The starting design was a 123-residue nanobody modeled against a PRC-barrel domain-containing protein from Micromonosporaceae. Its CDR3 ran alongside a target strand, pairing backbone to backbone. CDR1 rested against the same strand, and CDR2 covered a neighboring, largely nonpolar patch. Every structure and binding outcome here was computed, and none was measured in an experiment.

Target sequence: MSTYSGDLVGRALHARDNRPAGRITAVYHYPVVMCAPAGAVAVSSGLLRRSRLVDLQDADVVDGVLTVPHDRDTIRRAPHAGLGGGGTLSEPDAAKVREHYRSAAQPV

Starting nanobody: EVQLVESGGRLVRTGGSLRLSCAASGFTLDILQMGWFRQAPGKEREVVAAIAVEIDTTTHASFVKGRFTISRDNAKNTVYLQMNSLKPEDTAVYYCAAATTLSNIGPEAYKYWGQGTQVTVSS

Backbone model:
Amino acid sequence: MSTYSGDLVGRALHARDNRPAGRITAVYHYPVVMCAPAGAVAVSSGLLRRSRLVDLQDADVVDGVLTVPHDRDTIRRAPHAGLGGGGTLSEPDAAKVREHYRSAAQPV
Amino acid sequence: EVQLVESGGRLVRTGGSLRLSCAASGFTLDILQMGWFRQAPGKEREVVAAIAVEIDTTTHASFVKGRFTISRDNAKNTVYLQMNSLKPEDTAVYYCAAATTLSNIGPEAYKYWGQGTQVTVSS
């Protein structure tokens, strides 16, 4: 019996408004120098699709489902995850991910 | 139901070290973050440190200044607070807490709380 969540990989991830976005395939840290919050995950919407990086800032569990405050279209346009299956993102890659989701949160 | 049990609080002298433990049990699938808080008499509860579950990103309050370290043992479903170079002002009840969100590390983000463990630092 698990006493707390022990594994994000394999877990479903939903976009804003509870819209399905795929399943987590890897967990990533942001570089320490960026003083970034929670980190990111790679999410795949299908077996033949390359995973997209999803920032976990402001993630929440809604009715047992891990949800992020990003539109599904925003996730579909996010940078692709690398082939390494997790770890610490390079500073340039982390910056791309953070900027992608920051700019999408300001619709003006 | 998530249940959190702290242990390890006791009396220590100034300059001493202490390790607090927090065992989590029950249905914990929804837990995204765990943290340590403290509350001294007449003061508000304040964050000491937080850790994002599985991601293992940690955040420590500025007053810690490298003296305290939060960590997690995934195999034992346990988080720890290693406290070194203890000072009398660290005297407080220390609480373990768990959140279902990664929005912030303040006490308002945390849904589940332990009963607390007393740490007393003598001069």

Numbering is sequential along each chain and follows no antibody scheme. The binder's Thr100 and Leu102 made the backbone hydrogen bonds to target Val61 and Ala59, while its Leu32 lay against target Ala59, Asp60, Val61 and Leu66. Binder Ile55 touched target Val27, Ala38 and Leu56, and binder Asp30 formed a salt bridge with target Arg11. Each step was built on and compared with the best design so far, which I'll call the reference. All swaps were in the binder.

The first step modeled G26Y in CDR1, and it appeared to leave binding unaffected. Neither glycine nor tyrosine held a steady contact with the target, so the added ring presumably had nothing to work with. The starting design remained the reference.

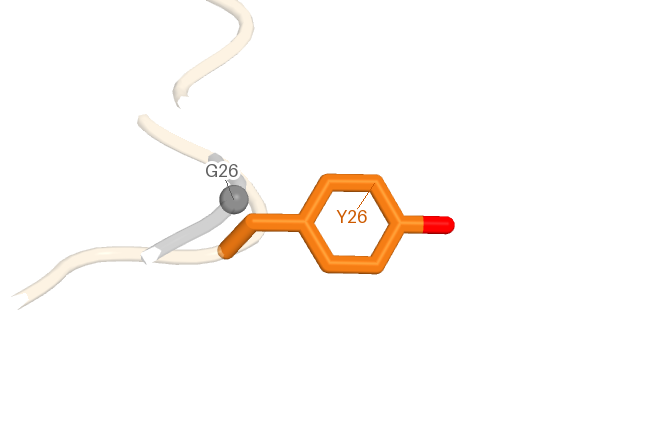
G26Y, with the old residue in gray and the new in orange; target residues, blue in these close-ups, are too distant to appear. Dashes in these pictures mark polar contacts in a single prediction; some don't hold up in repeat predictions, and the text doesn't count them.

Next came D30S in CDR1 with L102I in CDR3: a far worse predicted binder. Asp30 had paired with target Arg11 and leaned on Val61, and Leu102 had nestled against target Ala38 and Leu56. The variant could not be placed reliably, leaving no new contacts to read. Losing the charge may have mattered, but this step could not separate the swaps, and both were dropped.

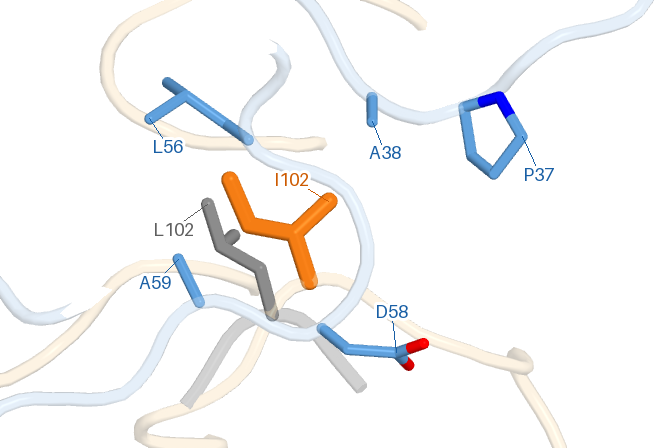
L102I among target Pro37, Ala38, Leu56, Asp58 and Ala59.

S103G, in CDR3, seemed to help predicted binding greatly. Glycine kept the backbone hydrogen bond that serine had made to target Gln57. Nearby, binder Thr100 gained a hydrogen bond to target Asp60, and binder Thr101 traded its bond to the backbone of target Ala59 for packing against Asp60. Removing the side chain probably let the loop settle better along the strand. This variant became the reference.

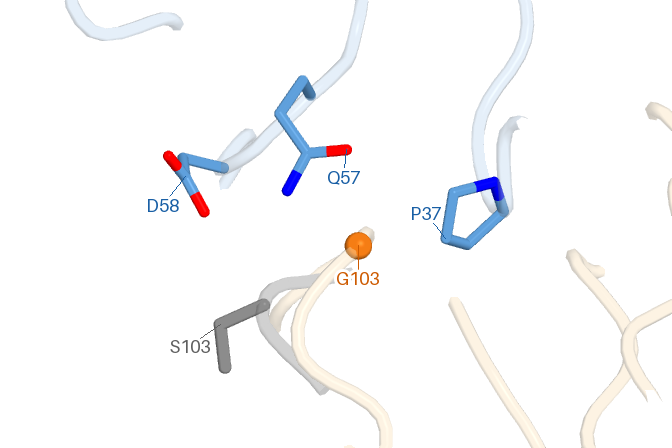
S103G beside target Pro37, Gln57 and Asp58.

The variant with T100K and T101Y, both in CDR3, was predicted to bind far less tightly than the reference. Tyr101 lay against target Asp58 and hydrogen-bonded to it, where threonine had touched Asp60. Lys100, however, only grazed the strand, without threonine's bonds to target Asp60 and Val61, and binder Gly103 lost its bond to target Gln57. A lysine near an aspartate looks attractive, but together these swaps apparently loosened the strand pairing. Neither was kept.

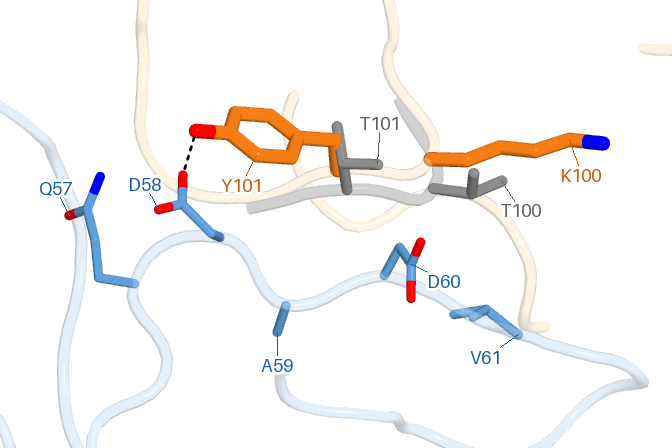
T100K and T101Y along the target stretch from Gln57 to Val61.

Modeling L102V with G103R in CDR3 suggested severely impaired binding. Leu102 had supplied packing and backbone bonds to target Asp58 and Ala59, and Gly103 had bonded to target Gln57, but the variant gave no trustworthy pose. Valine may have been too short, or arginine too bulky for a spot where removing serine had helped. The reference stayed.

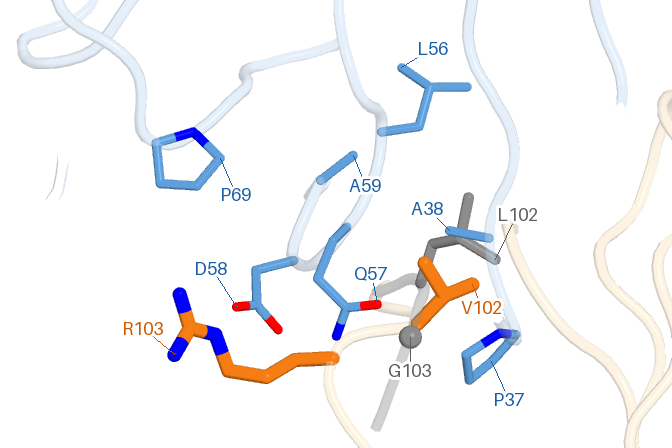
L102V and G103R laid onto the earlier design's pose, near target Ala38, Leu56, Gln57 and Asp58.

L29Y in CDR1 plus E54V in CDR2: a better binder by prediction. Tyr29 only brushed target Arg11, much as leucine had. Glu54 had lain against target Gly6, Asp7 and Leu8, with its negative charge close to that of Asp7, whereas Val54 kept just the nonpolar contact with Leu8. Relief of that repulsion is a plausible explanation, although neither swap was tested alone. Both joined S103G in the reference.

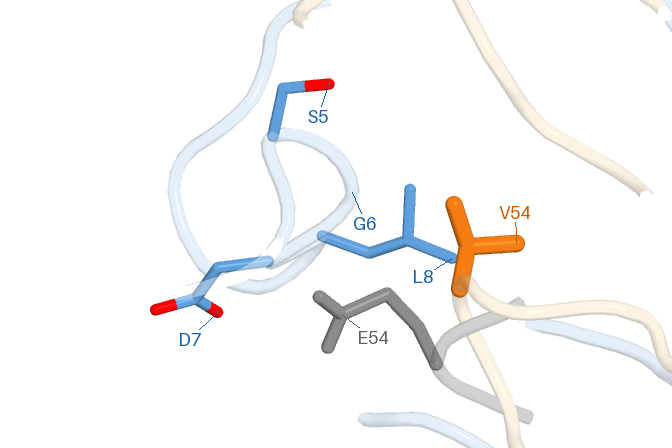
E54V beside target Ser5, Gly6, Asp7 and Leu8.

As for D30F in CDR1, it seemed to hurt binding in the model. In this reference Asp30 rested on target Val61 without its original salt bridge, and phenylalanine did likewise. Binder Thr57 gained a hydrogen bond to target His29, but binder Thr100 lost its bonds to target Asp60 and Val61, and Thr101 came away from Asp60. The ring may have crowded the CDR3 pairing, and it was not retained.

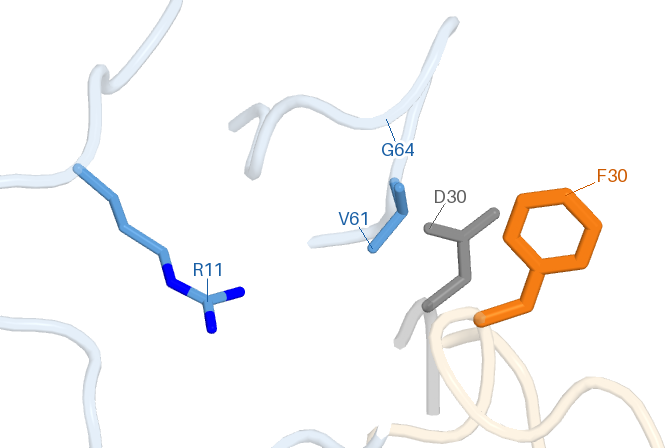
D30F with target Arg11, Val61 and Gly64.

The CDR3 variant carrying T101R and L102I was computed to bind about as tightly as the reference. Arg101 kept the contact with target Asp60 and added a salt bridge to Asp58. Ile102 preserved leucine's packing and backbone bonds and also touched target Ala59, which binder Leu32 no longer did. The new contacts brought no net benefit, so the reference stood. Isoleucine's acceptability here cast suspicion on D30S in the earlier pair, though the background differed.

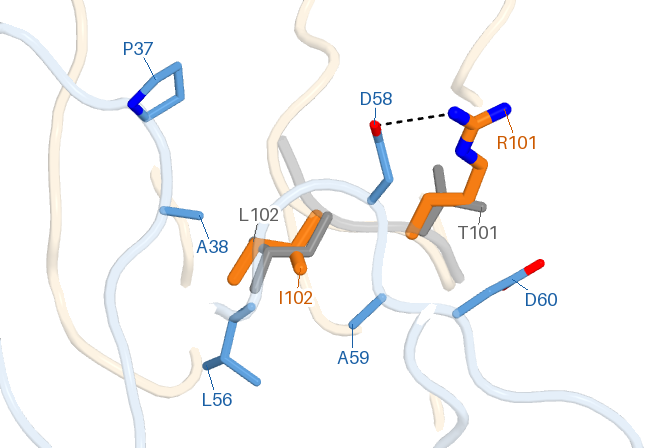
T101R and L102I near target Ala38, Leu56, Asp58, Ala59 and Asp60.

The next swap modeled was Y29Q in CDR1, and binding appeared unchanged. Glutamine, like tyrosine, made only glancing contact with target Arg11. The ring therefore seemed dispensable, which strengthened the case for E54V as the source of the earlier gain. Tyr29 stayed in the reference.

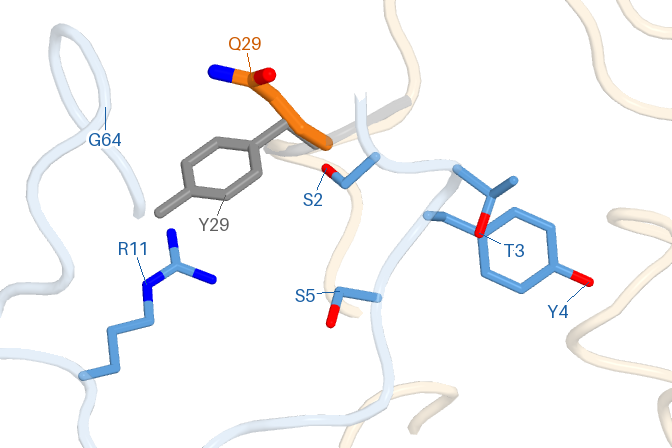
Y29Q with target Ser2 through Ser5, Arg11 and Gly64.

I31L in CDR1 with G103L in CDR3: a much worse predicted binder. Ile31 had no lasting target contact, while Gly103 had its backbone bond to target Gln57. No dependable pose emerged to show what replaced them. I would suspect the bulk at position 103, but an effect of Leu31 on the shape of CDR1 could not be excluded. Both were discarded.

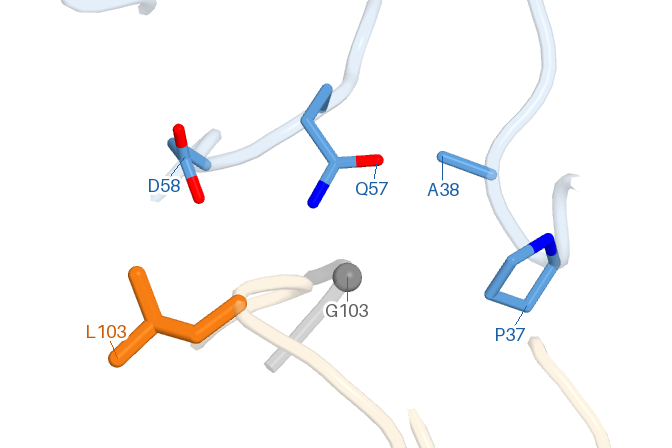
G103L near target Pro37, Ala38, Gln57 and Asp58.

Combining D30T in CDR1 with T59A in CDR2 seemed to hurt predicted binding. Ala59 settled against target Ala36 and Pro37, which threonine had hardly reached, and binder Ala50, Ile55 and Ile105 gained contacts on that same target loop. Meanwhile Thr30 nearly lost touch with target Val61, and binder Thr100 and Thr101 gave up their hold on target Asp60 and Val61. Extra packing on the loop apparently could not repay the losses along the strand, and the pair was left behind.

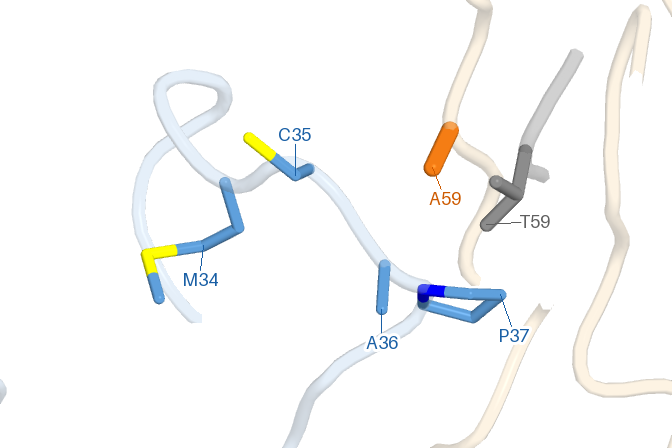
T59A beside target Met34, Cys35, Ala36 and Pro37.

The V54L variant, in CDR2, was expected to bind less tightly than the reference. Leucine kept valine's contact with target Leu8 and reached Tyr4, and binder Ile55 picked up target Gly39. However, the hydrogen bond from binder Thr100 to target Asp60 disappeared. The longer side chain may have nudged the nanobody out of its best seating, so valine stayed.

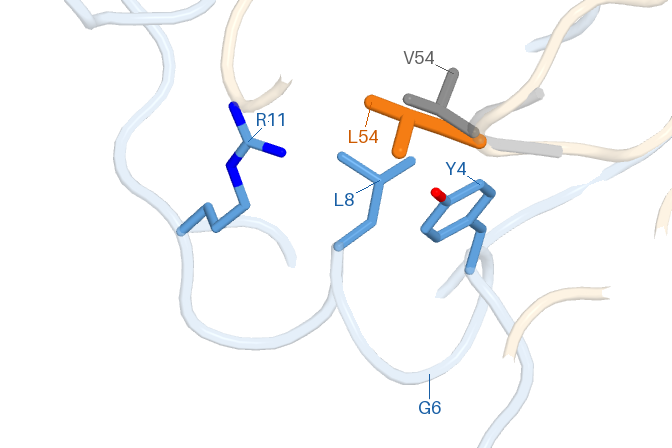
V54L among target Tyr4, Gly6, Leu8 and Arg11.

When Y29A in CDR1 and I105W in CDR3 were modeled together, they appeared to impair binding. Ala29 skimmed target Ser5 and Arg11, remaining as peripheral as tyrosine, and Trp105 rested on target Pro37 as isoleucine had. The contacts did not explain the decline, and neither swap was carried forward.

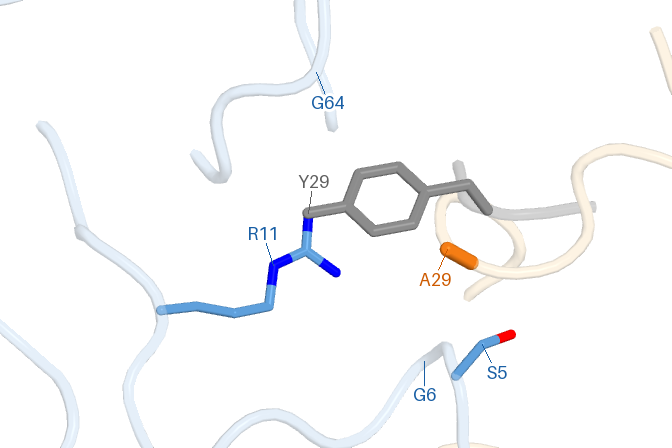
Y29A with target Ser5, Gly6, Arg11 and Gly64.

D30M in CDR1: a worse binder, as computed. Methionine touched target Val61 as aspartate had, and binder Ile55 gained target Gly39, but binder Thr100 again lost its hydrogen bond to target Asp60. That loss had also accompanied phenylalanine and threonine at position 30, suggesting that Asp30 indirectly helped CDR3 sit properly. Aspartate was retained.

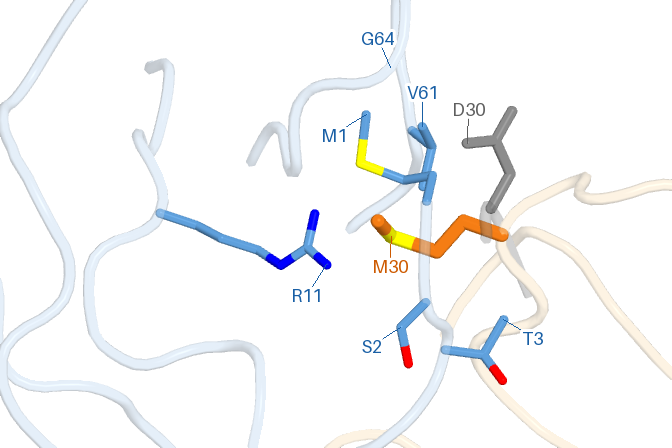
D30M near target Met1 through Thr3, Arg11, Val61 and Gly64.

V54T in CDR2 seemed to weaken modeled binding. Threonine has nearly valine's shape and touched the same target residue, Leu8, with no contacts changing elsewhere. The likely cost was placing a hydroxyl where a methyl had suited a nonpolar neighbor. The reference kept valine.

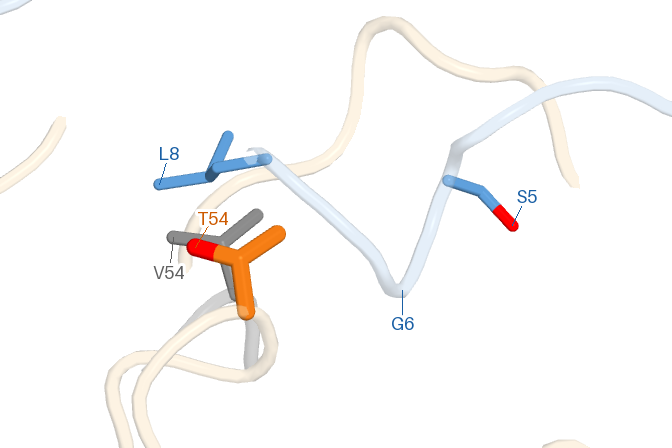
V54T beside target Ser5, Gly6 and Leu8.

The G103N variant, in CDR3, was predicted to bind far less tightly than the reference. Asparagine kept the backbone bond to target Gln57 and added contact with Asp58. Binder Leu102 also gained a bond to Gln57 but came off target Ala38, and binder Thr100 lost its bond to target Asp60. As with serine, a side chain here seemed to disturb the surrounding loop, and the swap was dropped.

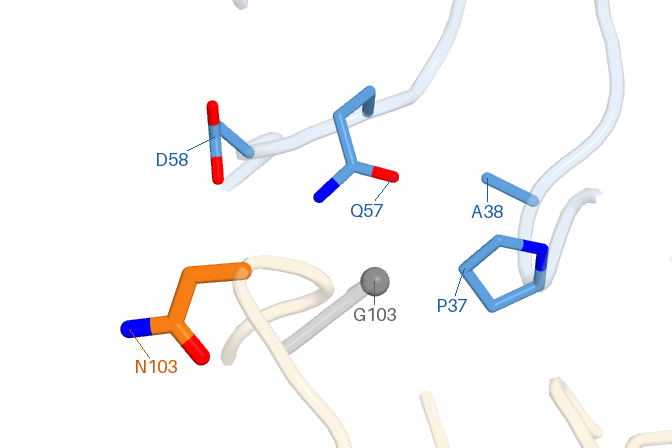
G103N with target Pro37, Ala38, Gln57 and Asp58.

The best design overall was the reference carrying L29Y, E54V and S103G. It ranked far above the start in predicted binding, and its interface was modeled with confidence.

Final nanobody: EVQLVESGGRLVRTGGSLRLSCAASGFTYDILQMGWFRQAPGKEREVVAAIAVVIDTTTHASFVKGRFTISRDNAKNTVYLQMNSLKPEDTAVYYCAAATTLGNIGPEAYKYWGQGTQVTVSS

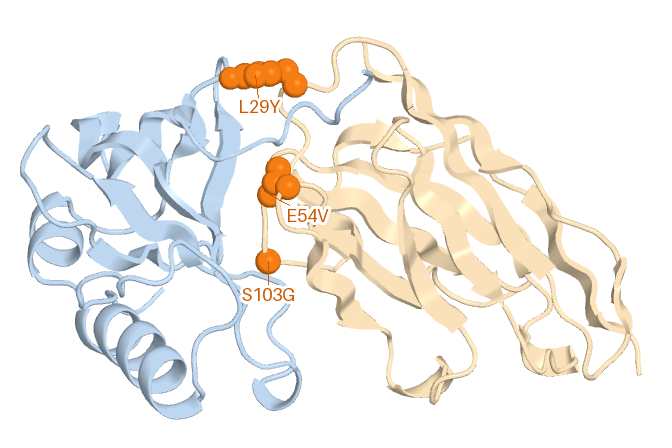
The whole final complex, with the target in pale blue, the binder in pale orange and side chains that differ from the start as orange spheres.

For this target, the predictions favored a CDR3 lying snugly along target Gln57 to Val61. That meant glycine at binder position 103, threonine at 100 to bond with target Asp60 and Val61, and leucine at 102 against target Ala38 and Leu56, although isoleucine served alongside Arg101. They also favored a compact nonpolar valine at 54 against target Leu8, and aspartate at 30 beside target Val61. Binder Leu32 and Ile55 supplied further nonpolar packing, Thr57 and Ile105 met target Pro37, and framework Arg72 and Asn77 met target Tyr4, but none of these was varied alone. Binder positions 26 and 29 seemed permissive.

The predictions argued against a side chain at 103, against replacing Asp30, and against a longer, polar or probably acidic residue at 54. They also repeatedly disfavored variants that gained contacts elsewhere while loosening binder Thr100's hold on the target strand.